Single substitutions in a nanobody designed against L-rhamnose mutarotase

The starting design was a 120-residue nanobody modelled against L-rhamnose mutarotase. Its CDR3 loop lay across helix, strand and loop residues of the target, while CDR1, CDR2 and part of the framework met the surrounding surface. All structures and binding effects described here were predicted by computation, and none was measured experimentally.

Target sequence: MQRYGQIIKIKKEKIEEYKELHTKPYEGVCEMIKECNIQNYSIYLFGEYLFAYFEYIGADFEADMAKMARDESTQKWWKVTDPCQISLGYAGQKWLNMEEVFHLD

Starting nanobody: QVQLVESGGGMVQPGGSLRLSCAASGFEFQYAAMSWVRRAPGKGPEWVSTIYAAGGSTDYADSVKGRFTISRDNAKNTLYLQMNSLKPEDTALYYCAKLYPMRGGDSQYWGQGTQVTVSS

Here is the predicted structure of the unmutated complex.
Amino acid sequence: MQRYGQIIKIKKEKIEEYKELHTKPYEGVCEMIKECNIQNYSIYLFGEYLFAYFEYIGADFEADMAKMARDESTQKWWKVTDPCQISLGYAGQKWLNMEEVFHLD
Amino acid sequence: QVQLVESGGGMVQPGGSLRLSCAASGFEFQYAAMSWVRRAPGKGPEWVSTIYAAGGSTDYADSVKGRFTISRDNAKNTLYLQMNSLKPEDTALYYCAKLYPMRGGDSQYWGQGTQVTVSS
């Protein structure tokens, strides 16, 4: 199992739209996340920042990410969520990984 | 195996133009979001532009908006960057990058880069 803590900035004027979108994600999006071996996925808002936590429990991250990228529902979802965000990652990756400083099972 | 090969760099005067290419292989190019990133002497990596797979939408750093255009040809597995109105501060080693869903921005596949030098 690999744990991920990630941070991104959100456009101030898009905060309410982003929250509304996540009350009911597009059909098939959550199922694809689960099929890609992602679990316990939460997104938190503070100020103009979003914090995400998720766990990856798969054996082949590249294969799972390729499957997610091919998914039509996921592509449509990113088209509406990506414009809300301001990338903090290198090379246009939206999210920046945070260092894990403590974990308790 | 993922391979990215950049080309099209060179020396050019301020106000000039260059077109960069990135030949991609080893993955399903049409489904990958792709970016251009540059590294100026003595500086860390600076994101330049991204083109997304779905619908081909694009995004640009403020410093290049209106001057640079990112594009892709999925039939040729090739990413492009058209650079117009070049300035000395655009001098850098330019890389293309393959992005991954859900991966944070501290690792991805890079090419070797192509040098762009803007000087009078």
């Amino acid at each position: 199992m690999q744990r991920y803590g990630q941070i991104i900035k959100i456009k101030k004027e898009k905060i309410e739209e982003y929250k509304e979108l996540h009350t009911k994600p597009y059909e098939g999006v959550c199922e694809m996340i689960k099929e890609c071996n992602i679990q316990n996925y939460s997104i938190y808002l503070f100020g103009e920042y979003l914090f995400a936590y998720f766990e990856y429990i798969g054996a082949d991250f590249e294969a799972d990410m390729a499957k997610m990228a091919r998914d039509e529902s996921t592509q449509k979802w990113w088209k509406v969520t990506d414009p809300c965000q301001i990338s903090l990652g290198y090379a246009g990756q939206k999210w920046l990984n945070m260092e894990e400083v403590f974990h308790l099972d | 195996q993922v391979q990215l090969v950049e080309s099209g760099g060179g020396m050019v005067q301020p106000g000039g133009s260059l077109r960069l290419s990135c030949a991609a292989s080893g993955f399903e190019f049409q489904y990958a979001a792709m970016s251009w990133v540059r590294r100026a002497p003595g500086k860390g990596p600076e994101w330049v532009s991204t083109i997304y797979a779905a619908g081909g939408s694009t995004d640009y750093a403020d410093s290049v908006k209106g001057r640079f255009t990112i594009s892709r040809d999925n039939a040729k597995n090739t990413l492009y960057l058209q650079m117009n109105s070049l300035k000395p501060e655009d001098t850098a080693l330019y890389y293309c990058a393959k992005l991954y869903p859900m991966r944070g921005g501290d690792s991805q596949y890079w090419g070797q880069g192509t040098q762009v030098t803007v000087s009078s």

Numbering runs sequentially along each chain and follows no antibody scheme. Each trial made one substitution in the parent sequence, meaning the best binder up to that point, and was judged against it.

The first trial changed Ser35 to His in CDR1, where the serine hydrogen-bonded to the backbone of target Ala91. With histidine present, the binder's hold was predicted to loosen greatly. No reliable pose emerged, perhaps because a ring could not fit where a small hydroxyl had approached the target backbone.

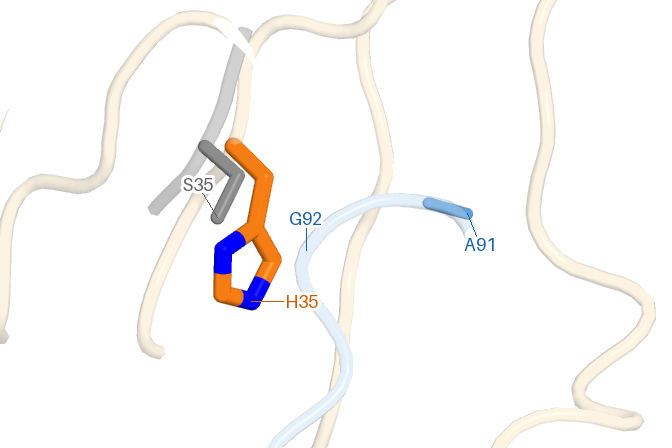
Ser35 to His beside target Ala91 and Gly92, with the old side chain in gray, the new one in orange and target residues in blue. Throughout, dashed lines are the polar contacts of just the one model drawn; the text follows the consensus of the predictions, so the two can differ.

Gln108 to Ala shortened a CDR3 residue that only grazed target Ala91 and Gln93. With this substitution, predicted binding held about steady, and the parent sequence was retained. Alanine still brushed Ala91, suggesting that the glutamine amide had contributed little.

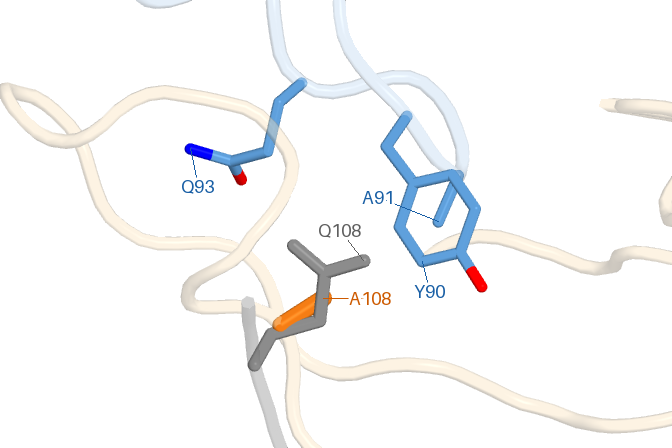
Gln108 to Ala beside target Tyr90, Ala91 and Gln93.

Pro101 to Ser replaced a CDR3 residue resting against target Met65 and Trp78. The resulting complex was predicted to be far looser than that of the parent sequence, and it could not be modelled with confidence. Serine probably sacrificed both a nonpolar contact and the backbone restraint of the proline ring.

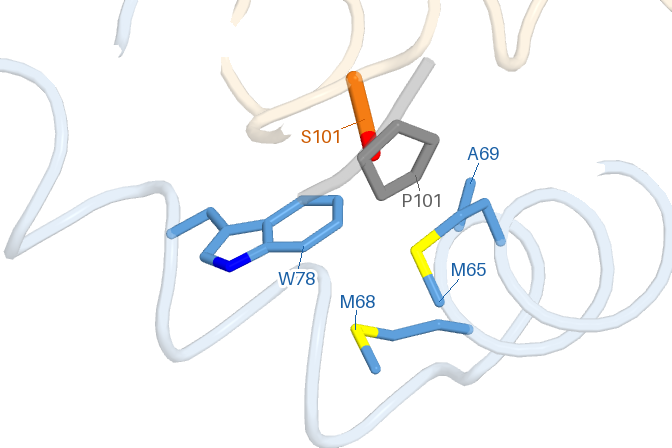
Pro101 to Ser near target Met65, Met68, Ala69 and Trp78.

Tyr100 to Ile altered the neighbouring residue, which lay against target Glu62, hydrogen-bonded to it, and bonded through its backbone to target Gln93. So edited, the binder was expected to bind more strongly, and it became the parent sequence. Isoleucine gave up the hydrogen bond to Glu62 but packed against target Phe61, Glu62 and Met65. A compact, branched hydrocarbon apparently suited this partly nonpolar helix face better than a phenol did.

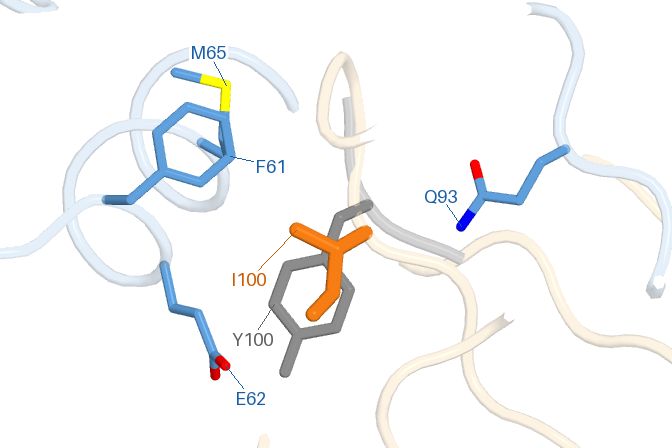
Tyr100 to Ile with target Phe61, Glu62, Met65 and Gln93.

Pro101 to Leu put a longer aliphatic side chain at the contact with target Met65 and Trp78. With leucine in place, the modelled hold on the target loosened. Leucine kept both contacts and added target Met68 and Ala69, while binder Arg103 reached target Tyr4. However, binder Ile100 left Met65, and Arg103 lost the salt bridge it made to target Glu62 in the parent sequence. The added packing seemed to come at the expense of the loop's arrangement.

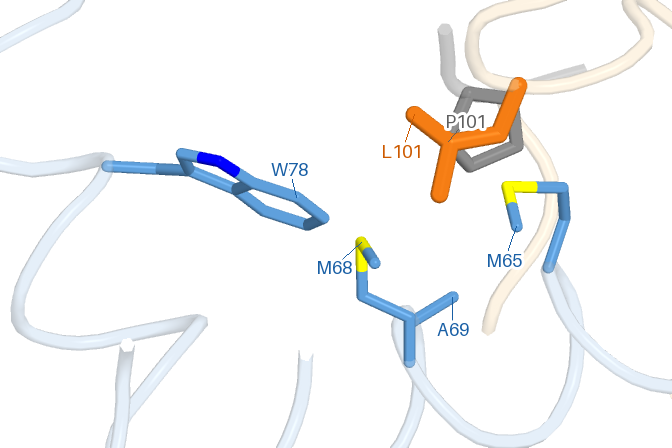
Pro101 to Leu near target Met65, Met68, Ala69 and Trp78.

Ile100 to Leu exchanged the residue touching target Phe61, Glu62 and Met65 for its isomer. Computed binding weakened. Leucine touched only Glu62, and the salt bridge from binder Arg103 to that residue disappeared. Since the isomers share size and polarity, the position of the branch probably mattered.

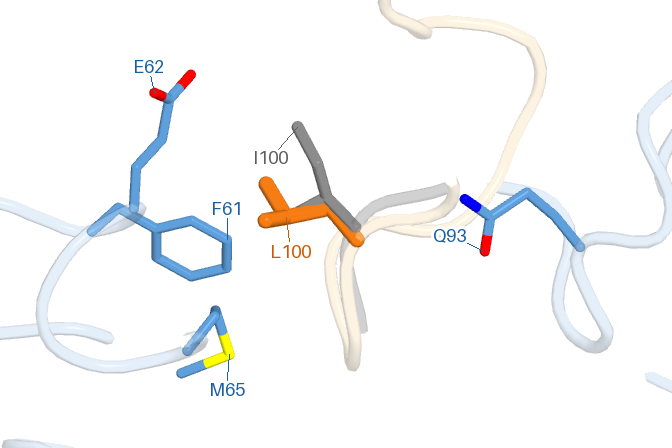
Ile100 to Leu with target Phe61, Glu62, Met65 and Gln93.

Pro101 to Phe introduced an aromatic ring where proline met target Met65 and Trp78. The complex bearing it was predicted to be much looser. No dependable structure was available to explain this, although extra bulk and a freer backbone could both have disturbed CDR3.

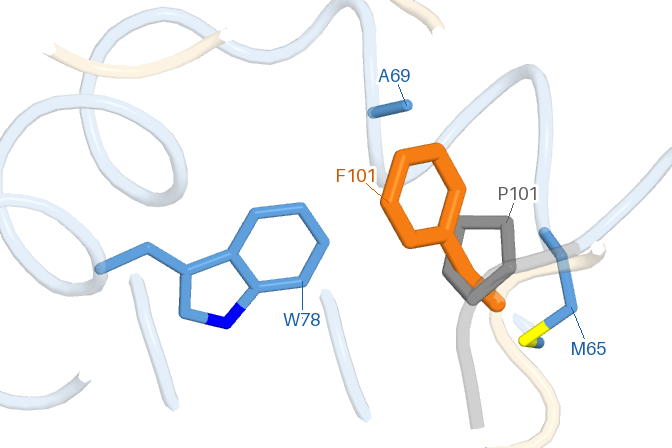
Pro101 to Phe near target Met65, Ala69 and Trp78.

Ile100 to His placed a polar ring where isoleucine lay on target Phe61, Glu62 and Met65. The edited binder was expected to bind less strongly. Histidine contacted Glu62 and made a backbone hydrogen bond to target Gln93, and the backbone of binder Gly104 gained one to target Asn97. These bonds apparently did not repay the lost packing on Phe61 and Met65.

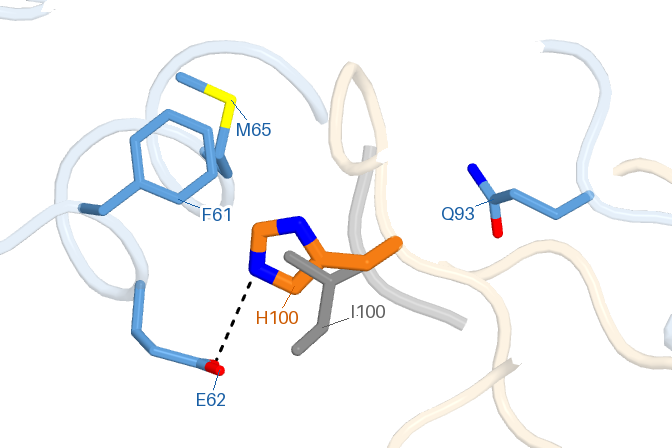
Ile100 to His with target Phe61, Glu62, Met65 and Gln93.

Tyr31 to Glu made an acid of the CDR1 residue that leaned on target Ala69 and Arg70. Once glutamate was present, the predicted hold loosened sharply, and no trustworthy pose was obtained. Although glutamate can pair with arginine, charge seemed a poor replacement for the broad tyrosine ring.

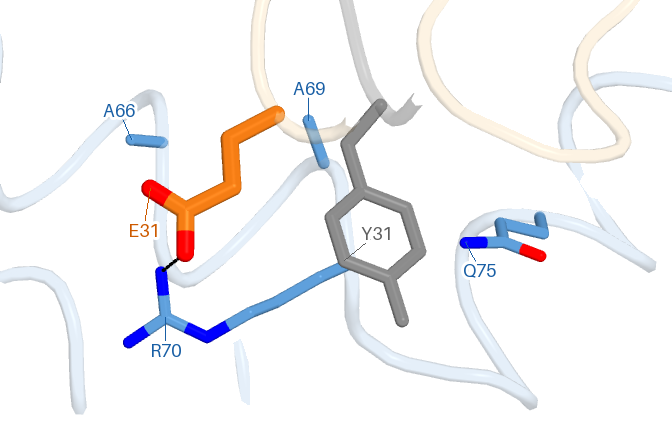
Tyr31 to Glu beside target Ala66, Ala69, Arg70 and Gln75.

Ile100 to Lys brought a positive charge to the contact with target Phe61, Glu62 and Met65. With lysine, predicted binding weakened greatly, and the binder's placement became uncertain. Despite the nearby glutamate, a flexible, charged chain probably could not reproduce the nonpolar fit of isoleucine.

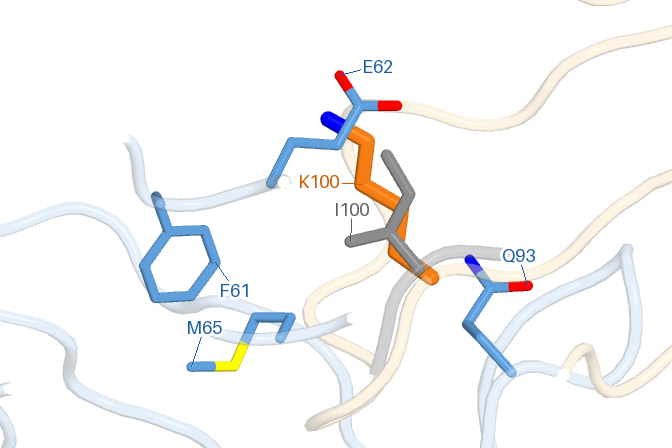
Ile100 to Lys with target Phe61, Glu62, Met65 and Gln93.

Ser57 to Tyr enlarged a CDR2 residue that had no consistent contact with the target. The complex was predicted to be tighter, and Tyr57 joined Ile100 in the parent sequence. Tyrosine hydrogen-bonded to target Lys11 and lay against target Asp82 and Pro83, while binder Gly105 gained a backbone hydrogen bond to target Gln93. The longer side chain appeared to span a gap that serine could not.

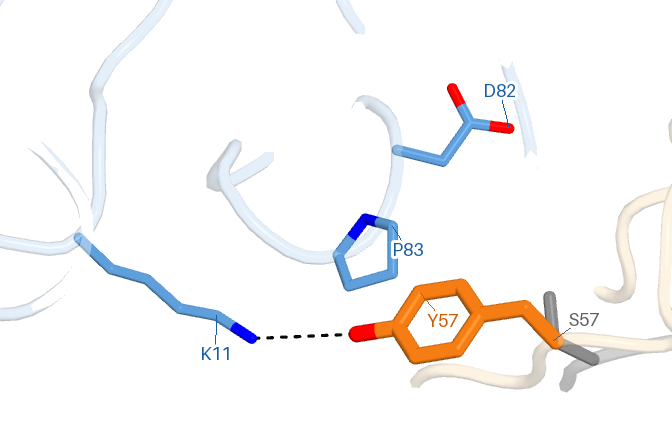
Ser57 to Tyr beside target Lys11, Asp82 and Pro83.

Ser107 to Tyr made the same exchange in CDR3, at another serine without a lasting target contact. So modified, the binder was expected to bind more strongly, and this substitution was also carried forward. The ring covered target Ala91, Gly92 and Gln93, and the residue hydrogen-bonded to the Gly92 backbone. This coverage of the target loop presumably outweighed the loss of contact between binder Trp110 and Ala91.

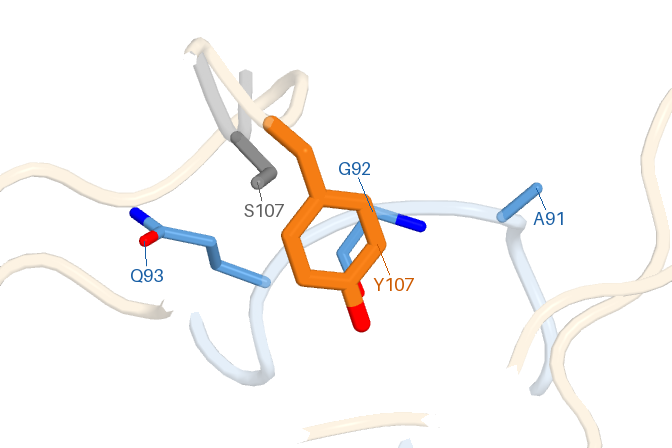
Ser107 to Tyr beside target Ala91, Gly92 and Gln93.

Tyr31 to His put a smaller, more polar ring at a position that by then touched target Ala69, Arg70 and Gln75. With histidine there, the computed hold loosened greatly. Of the three contacts only Arg70 remained, and binder Glu28 lost its salt bridge to that arginine. Binder Tyr52 moved from target Asp82 and Lys94 to Trp78, and binder Tyr57 gained target Trp78 and Lys79. Such scattered changes suggested that Tyr31 helped set the angle of the whole nanobody.

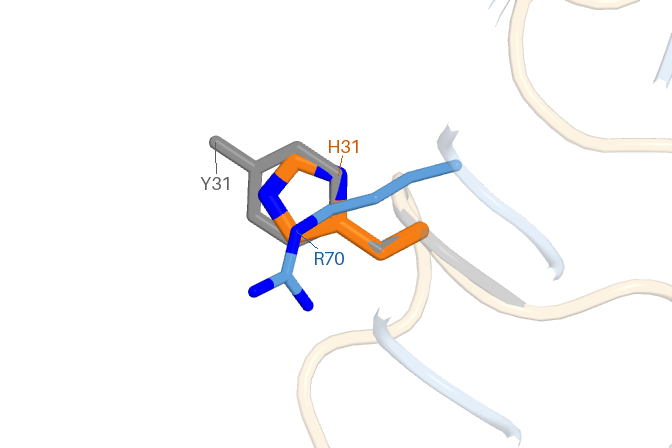
Tyr31 to His beside target Arg70, with the old binder laid onto the new pose.

Arg103 to Gly removed a CDR3 side chain that rested on target Phe61 and formed a salt bridge with Glu62, at a residue whose backbone bonded to target Gln6 and Asn97. With glycine, modelled binding weakened. Only the Asn97 bond survived at this position. Binder Gly105 also lost its backbone bond to target Trp95, and binder Tyr107 its contact with target Gln93, so arginine probably steadied the loop as well as supplying charge.

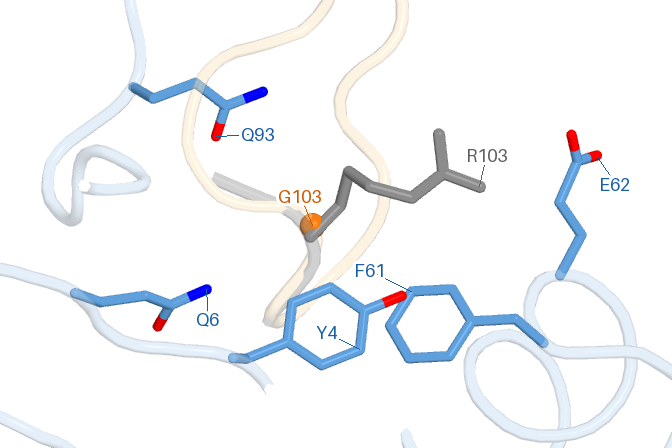
Arg103 to Gly with target Tyr4, Gln6, Phe61, Glu62 and Gln93.

Pro101 to Val set a nonpolar residue of similar size at the contact with target Met65 and Trp78. This complex was predicted to be far looser than that of the parent sequence. Valine kept both contacts, so local packing did not explain the result. Elsewhere, binder Tyr52, Tyr57 and Tyr107 lost interactions with target Asp82, Lys11 and Gln93, respectively. As with the other replacements here, losing proline's backbone restraint was a plausible cause.

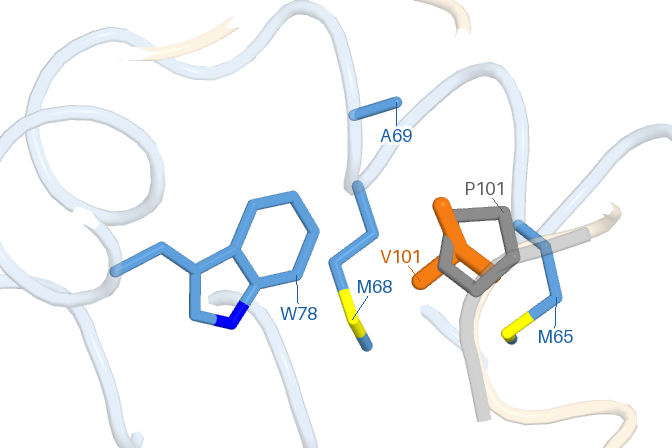
Pro101 to Val near target Met65, Met68, Ala69 and Trp78.

Tyr57 to Trp enlarged the ring that hydrogen-bonded to target Lys11 and lay on Asp82 and Pro83. The edited binder was expected to bind about as strongly, and tyrosine was kept. Tryptophan touched only Pro83. The contacts did not account for the even outcome, though a broad ring against Pro83 may have been the main requirement.

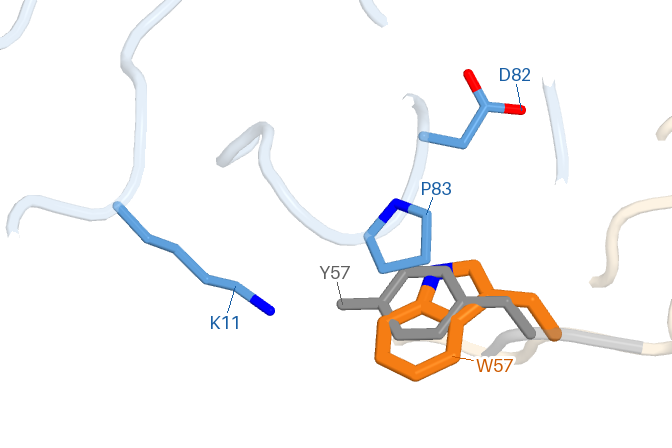
Tyr57 to Trp beside target Lys11, Asp82 and Pro83.

Gly105 to Val added a side chain where the CDR3 backbone hydrogen-bonded to the backbones of target Gln93 and Trp95. With valine present, the hold was predicted to loosen severely. Valine touched Gln93 but made neither bond, and binder Arg103 lost its backbone bond to target Gln6. Glycine probably allowed a close approach, or a backbone turn, that a branched residue could not.

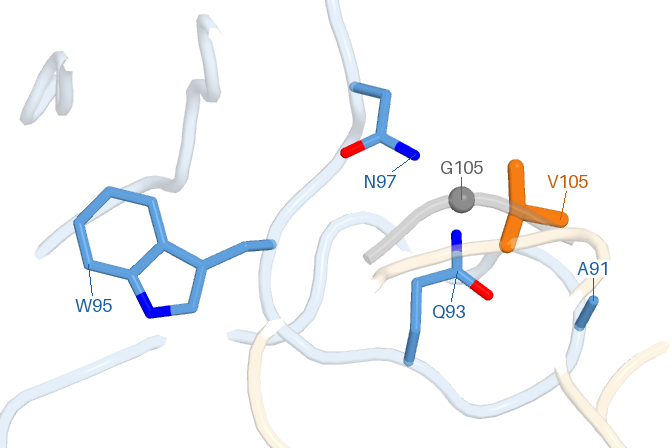
Gly105 to Val with target Ala91, Gln93, Trp95 and Asn97.

The best design of the series combined Tyr100 to Ile, Ser57 to Tyr and Ser107 to Tyr. It was predicted to bind far better than the starting design, and its interface was modelled with confidence.

Final nanobody: QVQLVESGGGMVQPGGSLRLSCAASGFEFQYAAMSWVRRAPGKGPEWVSTIYAAGGYTDYADSVKGRFTISRDNAKNTLYLQMNSLKPEDTALYYCAKLIPMRGGDYQYWGQGTQVTVSS

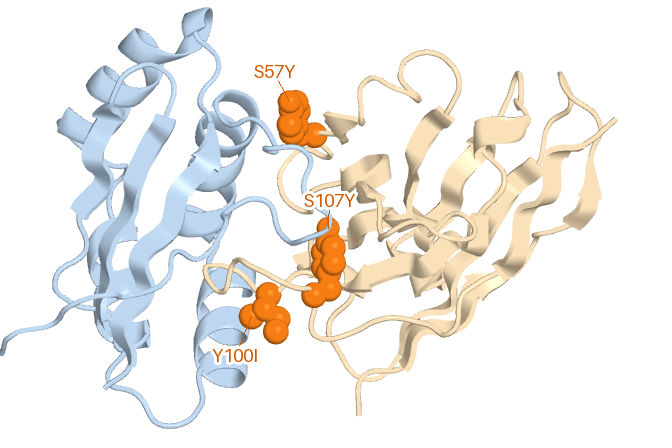
The whole final complex, with the target in pale blue, the binder in pale orange and the substituted Tyr57, Ile100 and Tyr107 side chains as orange spheres.

Overall, the predictions favored an interface centred on CDR3. They preferred the branched, nonpolar Ile100 against target Phe61, Glu62 and Met65, the rigid Pro101 against target Met65 and Trp78, Arg103 paired with target Glu62, and Gly105 for backbone bonding to target Gln93 and Trp95. Binder Met102 sat among target Ile38, Tyr41, Phe54, Met65 and Met68, but was never varied. Around this core they favored large aromatic residues: Tyr31 on target Ala69, Arg70 and Gln75, tyrosine or tryptophan at position 57 on target Pro83, and Tyr107 along target Ala91 to Gln93. Binder position 35 did better with a small serine than with histidine, whereas position 108 tolerated alanine. The predictions argued against replacing Pro101, removing the Arg103 side chain, adding bulk at Gly105, or trading the close fit of Tyr31 or Ile100 for histidine or a seemingly complementary charge.